Binder substitutions at the surface of a Paenibacillus fascin domain

The surface that the binder covers on this fascin domain-containing protein from Paenibacillus is formed by short strands, neighbouring loops and both ends of the chain. An 89-residue minibinder lies across it with two helices. All structures and outcomes described here are model predictions, and none has been checked by experiment.

Target sequence: MAIKVSLRSVDGLYYMSAEGGGGREIVANRRSVGPWETFWLHFADLWSDIVYFKTFDNQYVLTAENGGGDLIVANRHQVGPWELFRIDNFANNLISLQASSGHYVCFNQGGNDLVIANRNERGPWESIIIELL

Starting binder: MRKIVQEFEDGTRVEIIFIDEDKGKFRIVIYRKGKRYELDFETSDPKVVRNAILLAFLIGMARDDEEFEVVFEELRELYEYAKREREKQ

The predicted pose of the binder on its target:
């Protein structure tokens, strides 16, 4: 039930990356896909809109610090409420992700910066291109 | 009848055809490597609809048969779930 994907800014320029391969913050500053930009998408159930993501080596899970309103990091090993996101496929292969707080995951400044779950509405910076690897 | 069509660079085409939106009937059609795959969904659950559409677009991006089969099996599993839920009515 895991699908290998990349996640990038809506302008197509910046890939979400687990710095160091994991254990640190998530940044959107890479222009190509390597191991650090490779994530495993997991549906909690295929019929649910709740997902979590693991780093390429399956060691870390993406986490919204404080459940939202804060950074996205990859320094947890287990799935709890802060690691679950509501996925909304609103067009083709464009998605939004909401942390448990309801905040949208945002490519800060549209990319080339940190990834932060701090927005109350979906705009361009919260629109994410998901692609199969 | 509302229809979403996406063509991919390798010639793969994915179509989502909303046959009867009031009854939740839609069809996913995938044309790939000279083959045609078709799944007829009937469901009122918007999460199933959105997940089926997402999986269809990810399938269209498959670069080889292994990638295609992994994601297509997920789509088939979702289809079988929707079918079982419909039969419980």
């Amino acid at each position: 039930m895991a699908i290998k994907v990349s996640l990038r800014s809506v302008d197509g320029l910046y890939y979400m990356s687990a710095e160091g391969g994991g254990g640190r913050e998530i940044v959107a500053n890479r222009r190509s896909v390597g191991p650090w930009e490779t994530f495993w998408l997991h549906f909690a159930d295929l019929w649910s809109d709740i997902v979590y993501f693991k780093t390429f080596d399956n060691q870390y899970v993406l986490t919204a610090e404080n459940g939202g309103g804060d950074l996205i990091v990859a320094n947890r090993h287990q799935v709890g409420p802060w690691e679950l996101f509501r996925i909304d496929n609103f067009a083709n292969n464009l998605i939004s992700l909401q942390a448990s707080s309801g905040h949208y995951v945002c490519f800060n400044q549209g990319g080339n910066d940190l990834v932060i779950a701090n927005r109350n509405e979906r705009g361009p910076w919260e629109s994410i291109i998901i692609e199969l690897l | 009848m509302r229809k979403i069509v996406q063509e991919f660079e390798d010639g793969t085409r994915v179509e989502i055809i909303f046959i009867d939106e009031d009854k939740g009937k839609f069809r996913i059609v995938i044309y790939r490597k000279g083959k045609r795959y078709e799944l007829d969904f009937e469901t009122s659950d918007p999460k199933v609809v959105r997940n089926a559409i997402l999986l269809a677009f990810l399938i269209g991006m498959a670069r080889d048969d292994e990638e295609f089969e992994v994601v297509f099996e997920e789509l088939r599993e979702l289809y079988e779930y929707a079918k079982r839920e419909r039969e419980k009515q």

Each candidate carries substitutions in the binder and is compared with the parent, the best design up to that point.

1. Changing aspartate 45 to asparagine, methionine 61 to glutamine and glutamate 67 to lysine is expected to enhance affinity. Asn45, in a loop, now hydrogen-bonds to the backbone of target Trp47. Gln61 trades contact with target Asn93 for a backbone hydrogen bond to Leu132, and Lys67 settles against target Leu133. Removing acidic side chains may also suit this acidic surface, though the contributions cannot be separated. This candidate becomes the parent.

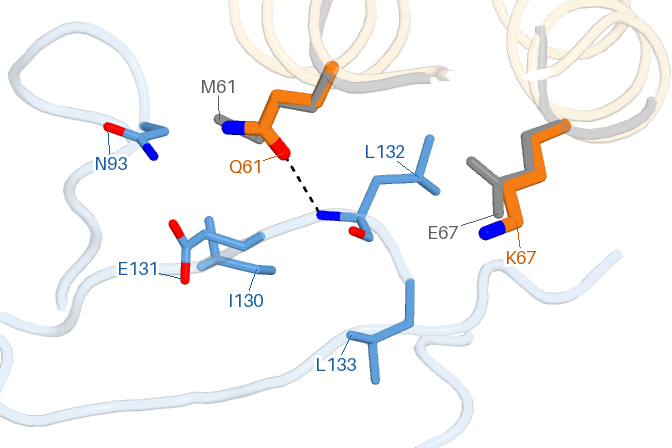
Methionine 61 to glutamine and glutamate 67 to lysine near target Glu131, Leu132 and Leu133, with old side chains gray, new ones orange and target residues blue. Here and below, any dashes link polar atoms that lie close in one sampled model; the text goes by what most predictions agree on, which may be fewer bonds.

2. Arginine 50 to alanine with glutamate 74 to glutamine leaves predicted binding essentially unchanged. The parent's Arg50, in the first helix, only grazes the target, so little is lost. Gln74, in the second, keeps the contacts with target Met1, Ile3 and Leu46, suggesting that charge is dispensable there.

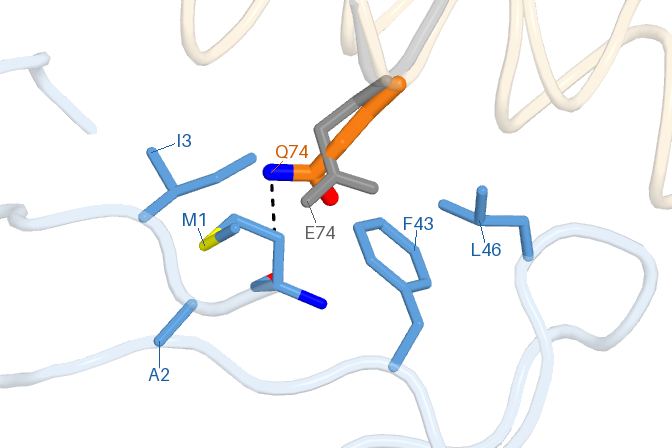
Glutamate 74 to glutamine beside target Met1, Ile3 and Leu46.

3. With arginine 50 to threonine, leucine 55 to isoleucine and lysine 67 to arginine, the candidate comes out level in the prediction. Positions 50 and 55 remain marginal contacts, and Arg67, also long and basic, rests on target Leu133 as lysine does.

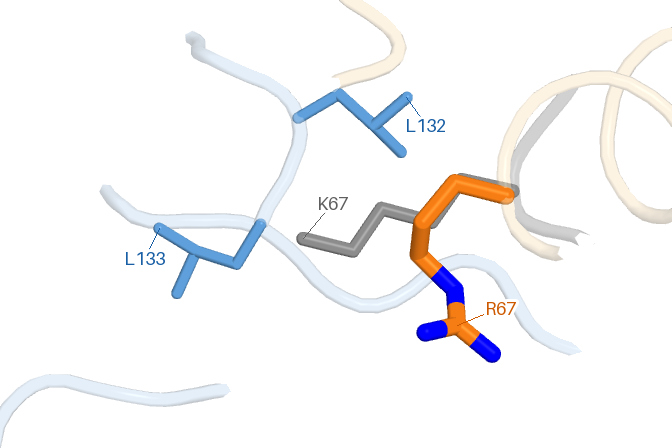
Lysine 67 to arginine beside target Leu132 and Leu133.

4. Substituting phenylalanine 57 to histidine and glutamate 74 to leucine has little effect on expected affinity. His57 stays against target Asn92 and adds a hydrogen bond to its backbone, while Leu74 keeps target Met1 and Leu46 but loses Ile3. Gains and losses may cancel.

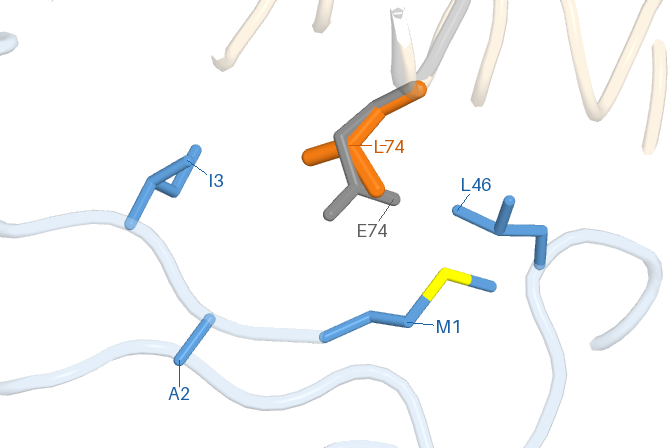
Glutamate 74 to leucine near target Met1, Ile3 and Leu46.

5. Leucine 58 to glutamate with glutamate 77 to aspartate is predicted to diminish binding sharply. The binder shifts to a different pose, with position 58 leaving target Glu131 and Leu132 for Met1, and the shorter Asp77 losing target Met1 and Leu46. A carboxylate probably fits poorly where leucine lay between an acidic and a hydrophobic residue.

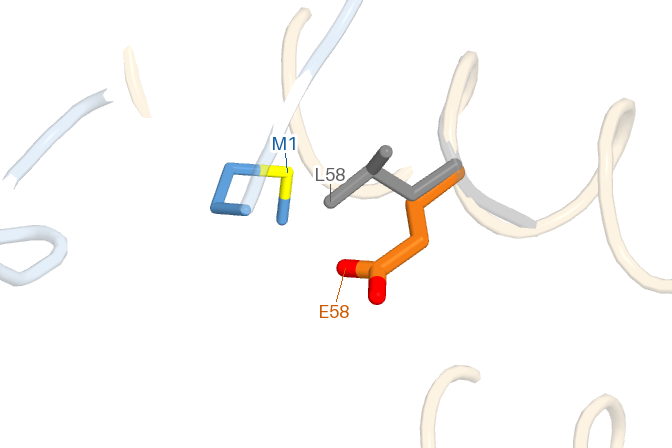
Leucine 58 to glutamate near target Met1, with the old binder superimposed on the new pose.

6. A candidate combining asparagine 51 to glutamine, leucine 54 to phenylalanine and glutamine 61 to tyrosine comes out far behind in the prediction. No reliable binding arrangement emerges, so new contacts cannot be read. In the parent, Asn51 hydrogen-bonds to the backbone of target Leu46 and Ser48, and Leu54 lies on target Asn89. Enlarging these residues along with Gln61 may crowd the first helix.

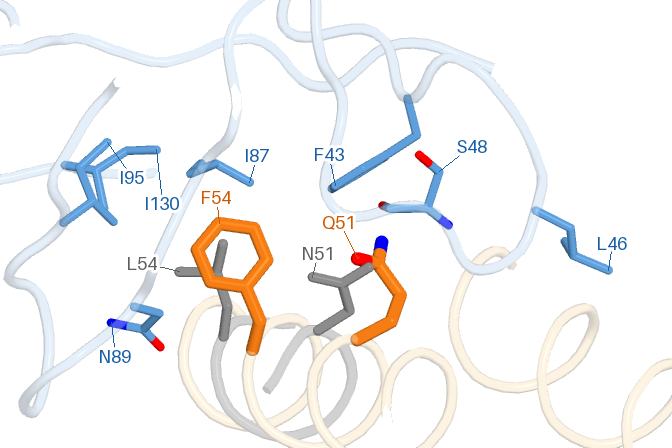
Leucine 54 to phenylalanine and asparagine 51 to glutamine, with target Phe43, Leu46, Ser48 and Asn89.

7. Valine 48 to threonine and glutamine 61 to alanine are together expected to reduce affinity greatly. The more polar Thr48 only brushes target Trp47, against which valine sits closely. Alanine can neither reach target Glu131 nor hydrogen-bond to the Leu132 backbone. Either loss could be responsible.

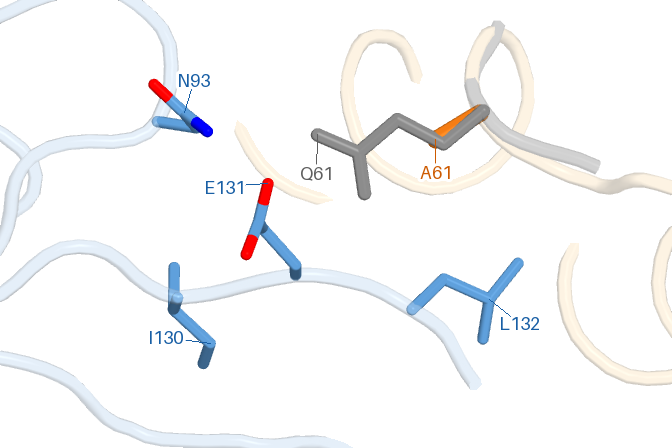
Glutamine 61 to alanine near target Glu131 and Leu132.

8. Given asparagine 51 to isoleucine, phenylalanine 57 to tyrosine and glutamine 61 to isoleucine, the binder is predicted to bind much more weakly. It cannot be placed on the target with confidence. Isoleucine side chains cannot make the hydrogen bonds of Asn51 and Gln61, a plausible cause, although the effect of Tyr57 is unknown.

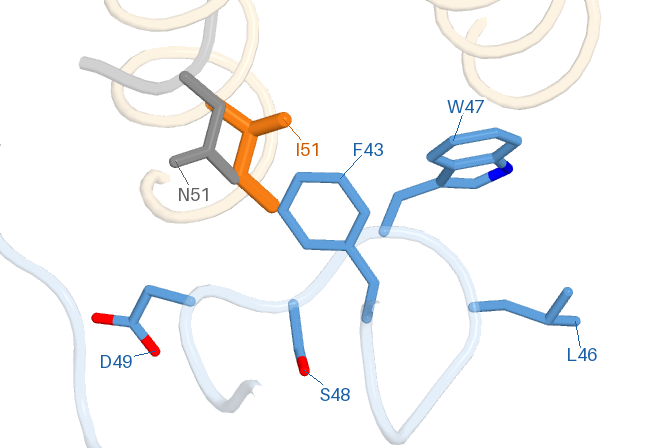
Asparagine 51 to isoleucine beside target Phe43, Leu46 and Ser48.

9. Changing asparagine 45 to leucine and leucine 55 to histidine is predicted to diminish binding severely. Leu45 gives up the hydrogen bond to target Trp47. His55 now presses on target Phe43, while binder Leu58 loses target Glu131 and Leu132, perhaps because the ring displaces the first helix.

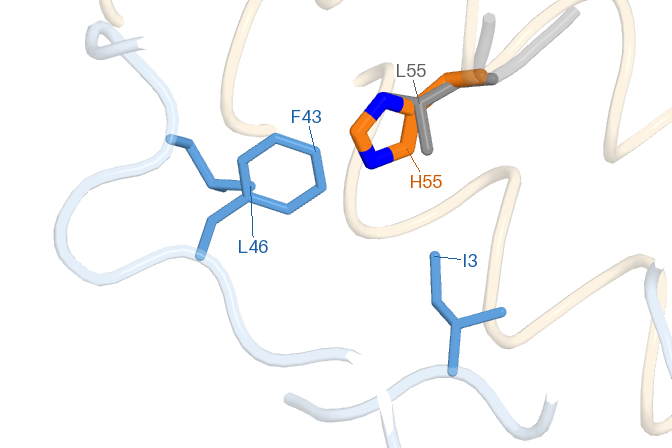
Leucine 55 to histidine among target Ile3, Phe43 and Leu46.

10. Leucine 54 to alanine with tyrosine 81 to glutamine falls far behind the parent in the prediction. The smaller residues still touch target Asn89 and Trp47 respectively, but presumably cover less of them. Despite new contacts elsewhere, binder Lys47 loses its salt bridge to target Asp49, and binder Leu58 leaves target Glu131 and Leu132.

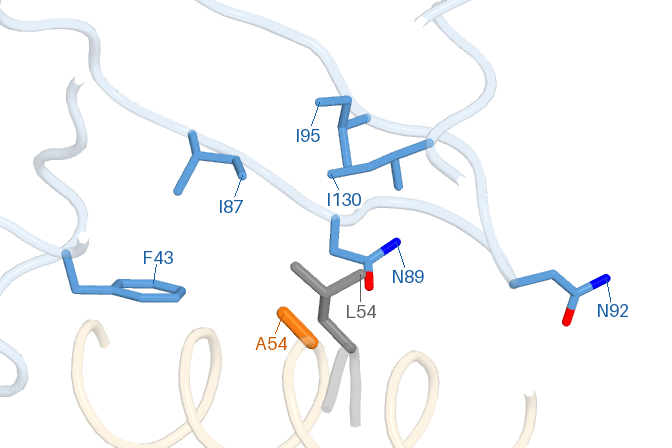
Leucine 54 to alanine near target Phe43, Ile87 and Asn89.

11. Phenylalanine 57 to leucine plus glutamine 61 to tyrosine is expected to reduce affinity substantially. Leu57 still meets target Asn92. Tyr61 lies over target Asn93, Glu131 and Leu132, but hydrogen-bonds to Asn93 instead of the Leu132 backbone. Binder Val71 loses target Ile3 and binder Asn45 its hydrogen bond, so the ring may unsettle the fit.

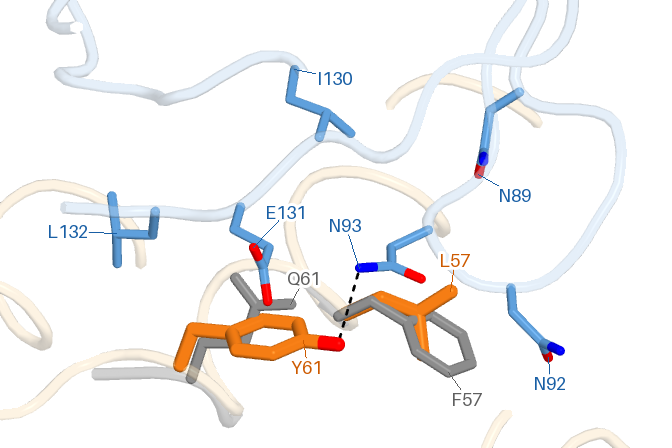
Glutamine 61 to tyrosine and phenylalanine 57 to leucine, with target Asn92, Asn93, Glu131 and Leu132.

12. The candidate with leucine 55 to valine and leucine 78 to histidine is predicted to bind far more weakly. Val55 gains contact with target Ile3 and Phe43, but His78 keeps only target Leu46, losing Trp47. Binder Asn51 loses its bond to target Leu46, and binder Val71 leaves target Ile3 and Leu132. A polar ring may suit this hydrophobic patch poorly.

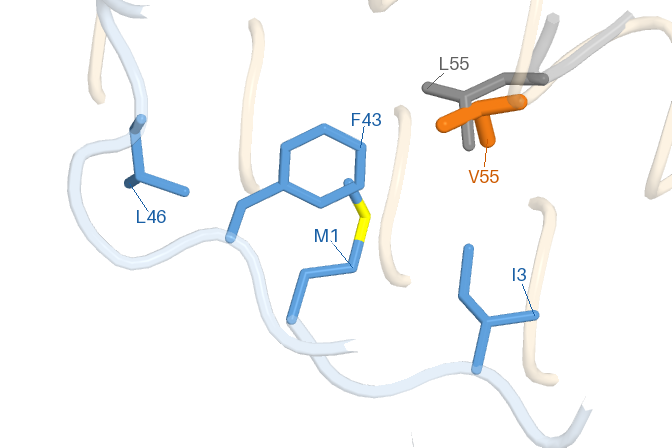
Leucine 55 to valine beside target Ile3 and Phe43.

13. Converting asparagine 45 to phenylalanine and asparagine 51 to phenylalanine greatly diminishes predicted binding. Phe45 makes no lasting contact. Phe51 touches target Phe43, Ser48, Asp49 and Ile87, but the hydrogen bonds of both asparagines disappear, and broader contact apparently cannot replace them.

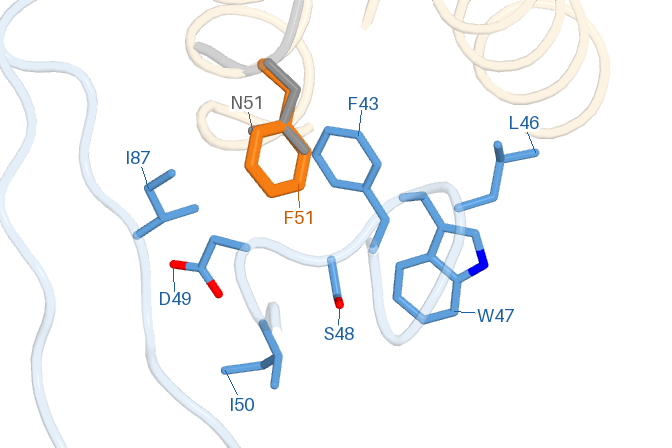
Asparagine 51 to phenylalanine among target Phe43, Ser48, Asp49 and Ile87.

14. With lysine 67 to alanine and leucine 78 to serine, expected affinity drops steeply. Ala67 scarcely reaches target Leu133, and Ser78 keeps target Trp47 but loses Leu46. Binder Asn45 and Asn51 lose their bonds to target Trp47 and Leu46, and binder Lys47 its salt bridge. As in candidate 12, removing Leu78 may loosen the hold on this loop.

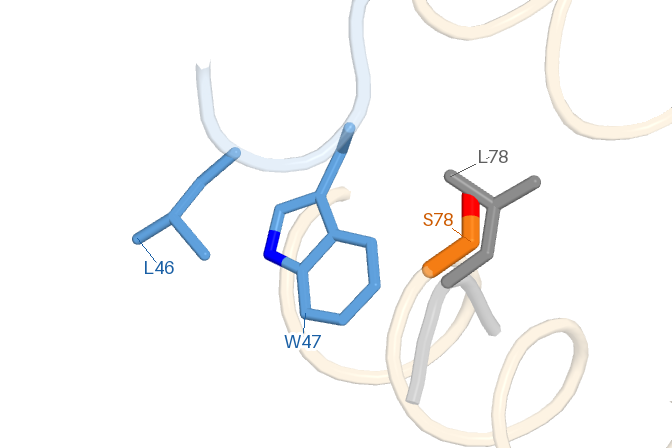
Leucine 78 to serine beside target Leu46 and Trp47.

15. Arginine 50 to lysine together with lysine 67 to serine is predicted to boost binding. Lys50 forms a salt bridge with target Asp88, which the parent's arginine only grazes, although the starting design has such a bridge. Ser67 largely withdraws from target Leu133, so the restored charge pairing is the likelier explanation. This candidate becomes the parent.

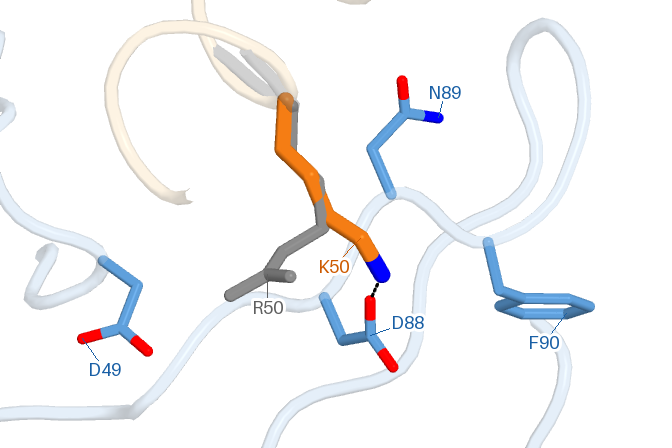
Arginine 50 to lysine near target Asp49, Asp88 and Asn89.

16. Lysine 47 to asparagine, glutamine 61 to tyrosine and serine 67 to valine put the candidate behind in the prediction. Asn47 avoids the like charge of target Arg86 but forfeits the salt bridge to target Asp49. Tyr61 again bonds to target Asn93 in place of the Leu132 backbone. Val67 gains contact with target Leu132, apparently too little to compensate.

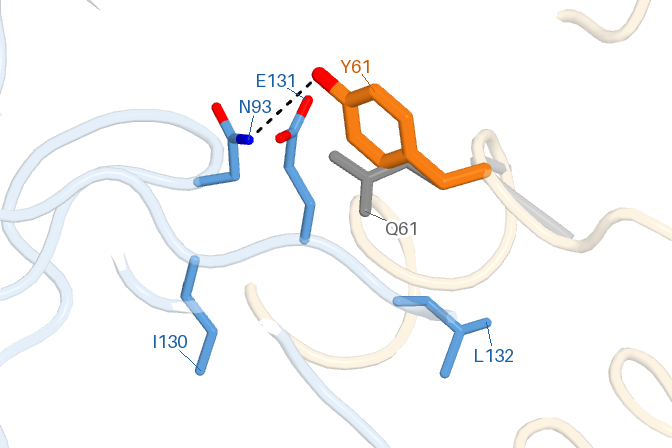
Glutamine 61 to tyrosine beside target Asn93, Glu131 and Leu132.

17. Serine 67 to valine, glutamate 74 to aspartate and tyrosine 81 to tryptophan leave expected affinity about the same. Val67 meets target Leu132, the shorter Asp74 loses target Ile3, and Trp81 preserves an aromatic contact with target Trp47. Binder Asn45 loses its hydrogen bond without evident cost.

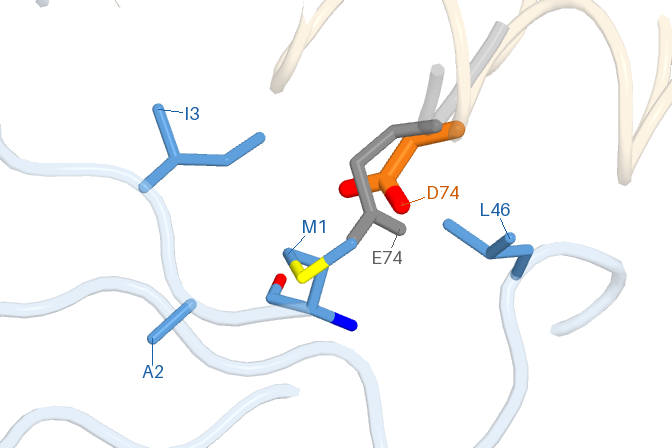
Glutamate 74 to aspartate near target Met1, Ile3 and Leu46.

18. After phenylalanine 8 to tyrosine, valine 70 to isoleucine and tyrosine 79 to glutamate, the binder is predicted to bind about as tightly as the parent. Positions 8 and 79 make no persistent target contact, and Ile70 rests on target Met1 as valine does. Binder Asn45 and Leu78 lose their contacts with target Trp47, so the contacts alone do not explain the level result.

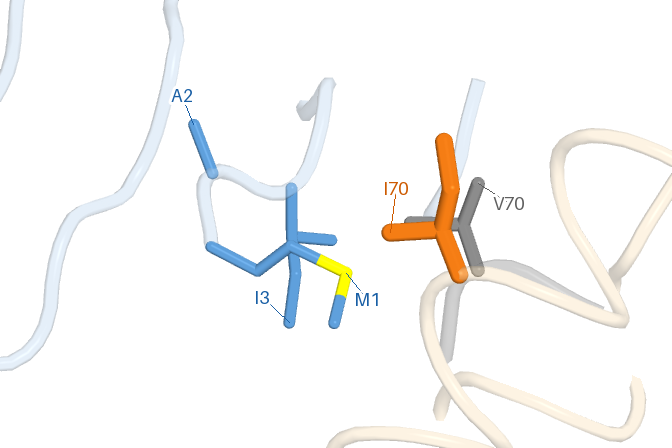
Valine 70 to isoleucine near target Met1, Ala2 and Ile3.

The best design is candidate 15, which is predicted to bind much more tightly than the starting binder, with a confidently modelled interface. It carries aspartate 45 to asparagine, arginine 50 to lysine, methionine 61 to glutamine and glutamate 67 to serine.

Final binder: MRKIVQEFEDGTRVEIIFIDEDKGKFRIVIYRKGKRYELDFETSNPKVVKNAILLAFLIGQARDDESFEVVFEELRELYEYAKREREKQ

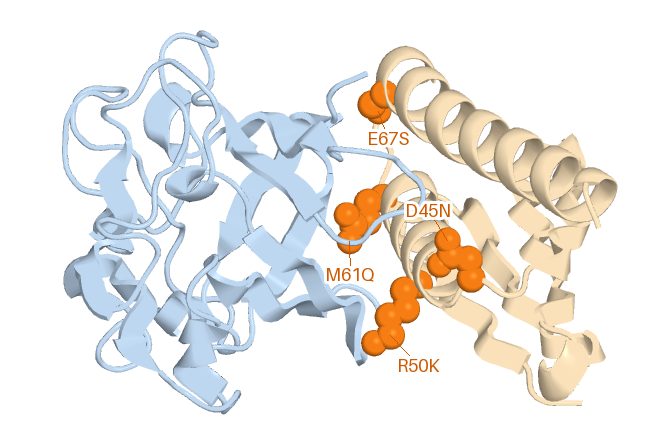
The whole final complex, with the target pale blue, the binder pale orange and side chains that differ from the start as orange spheres.

The predictions favor a binder that pairs compact amides with the target's exposed backbone: Asn51 with target Leu46 and Ser48, Gln61 with target Leu132 and, less consistently, Asn45 with target Trp47. They favor lysines at binder positions 47 and 50, opposite target Asp49 and Asp88. Nonpolar contact comes from binder Val48, Leu78 and an aromatic residue at 81 around target Leu46 and Trp47, from binder Leu54 on target Asn89, and from binder Leu58 and Val71 around target Leu132. Binder positions 67 and 74 accept varied side chains.

Because substitutions were always combined, the cautions are inferences. The predictions argue against replacing binder Asn51 or Gln61, even with rings that touch more of the target, placing an acid at 58, shrinking Leu54, or putting histidine at 55 or a polar residue at 48 or 78.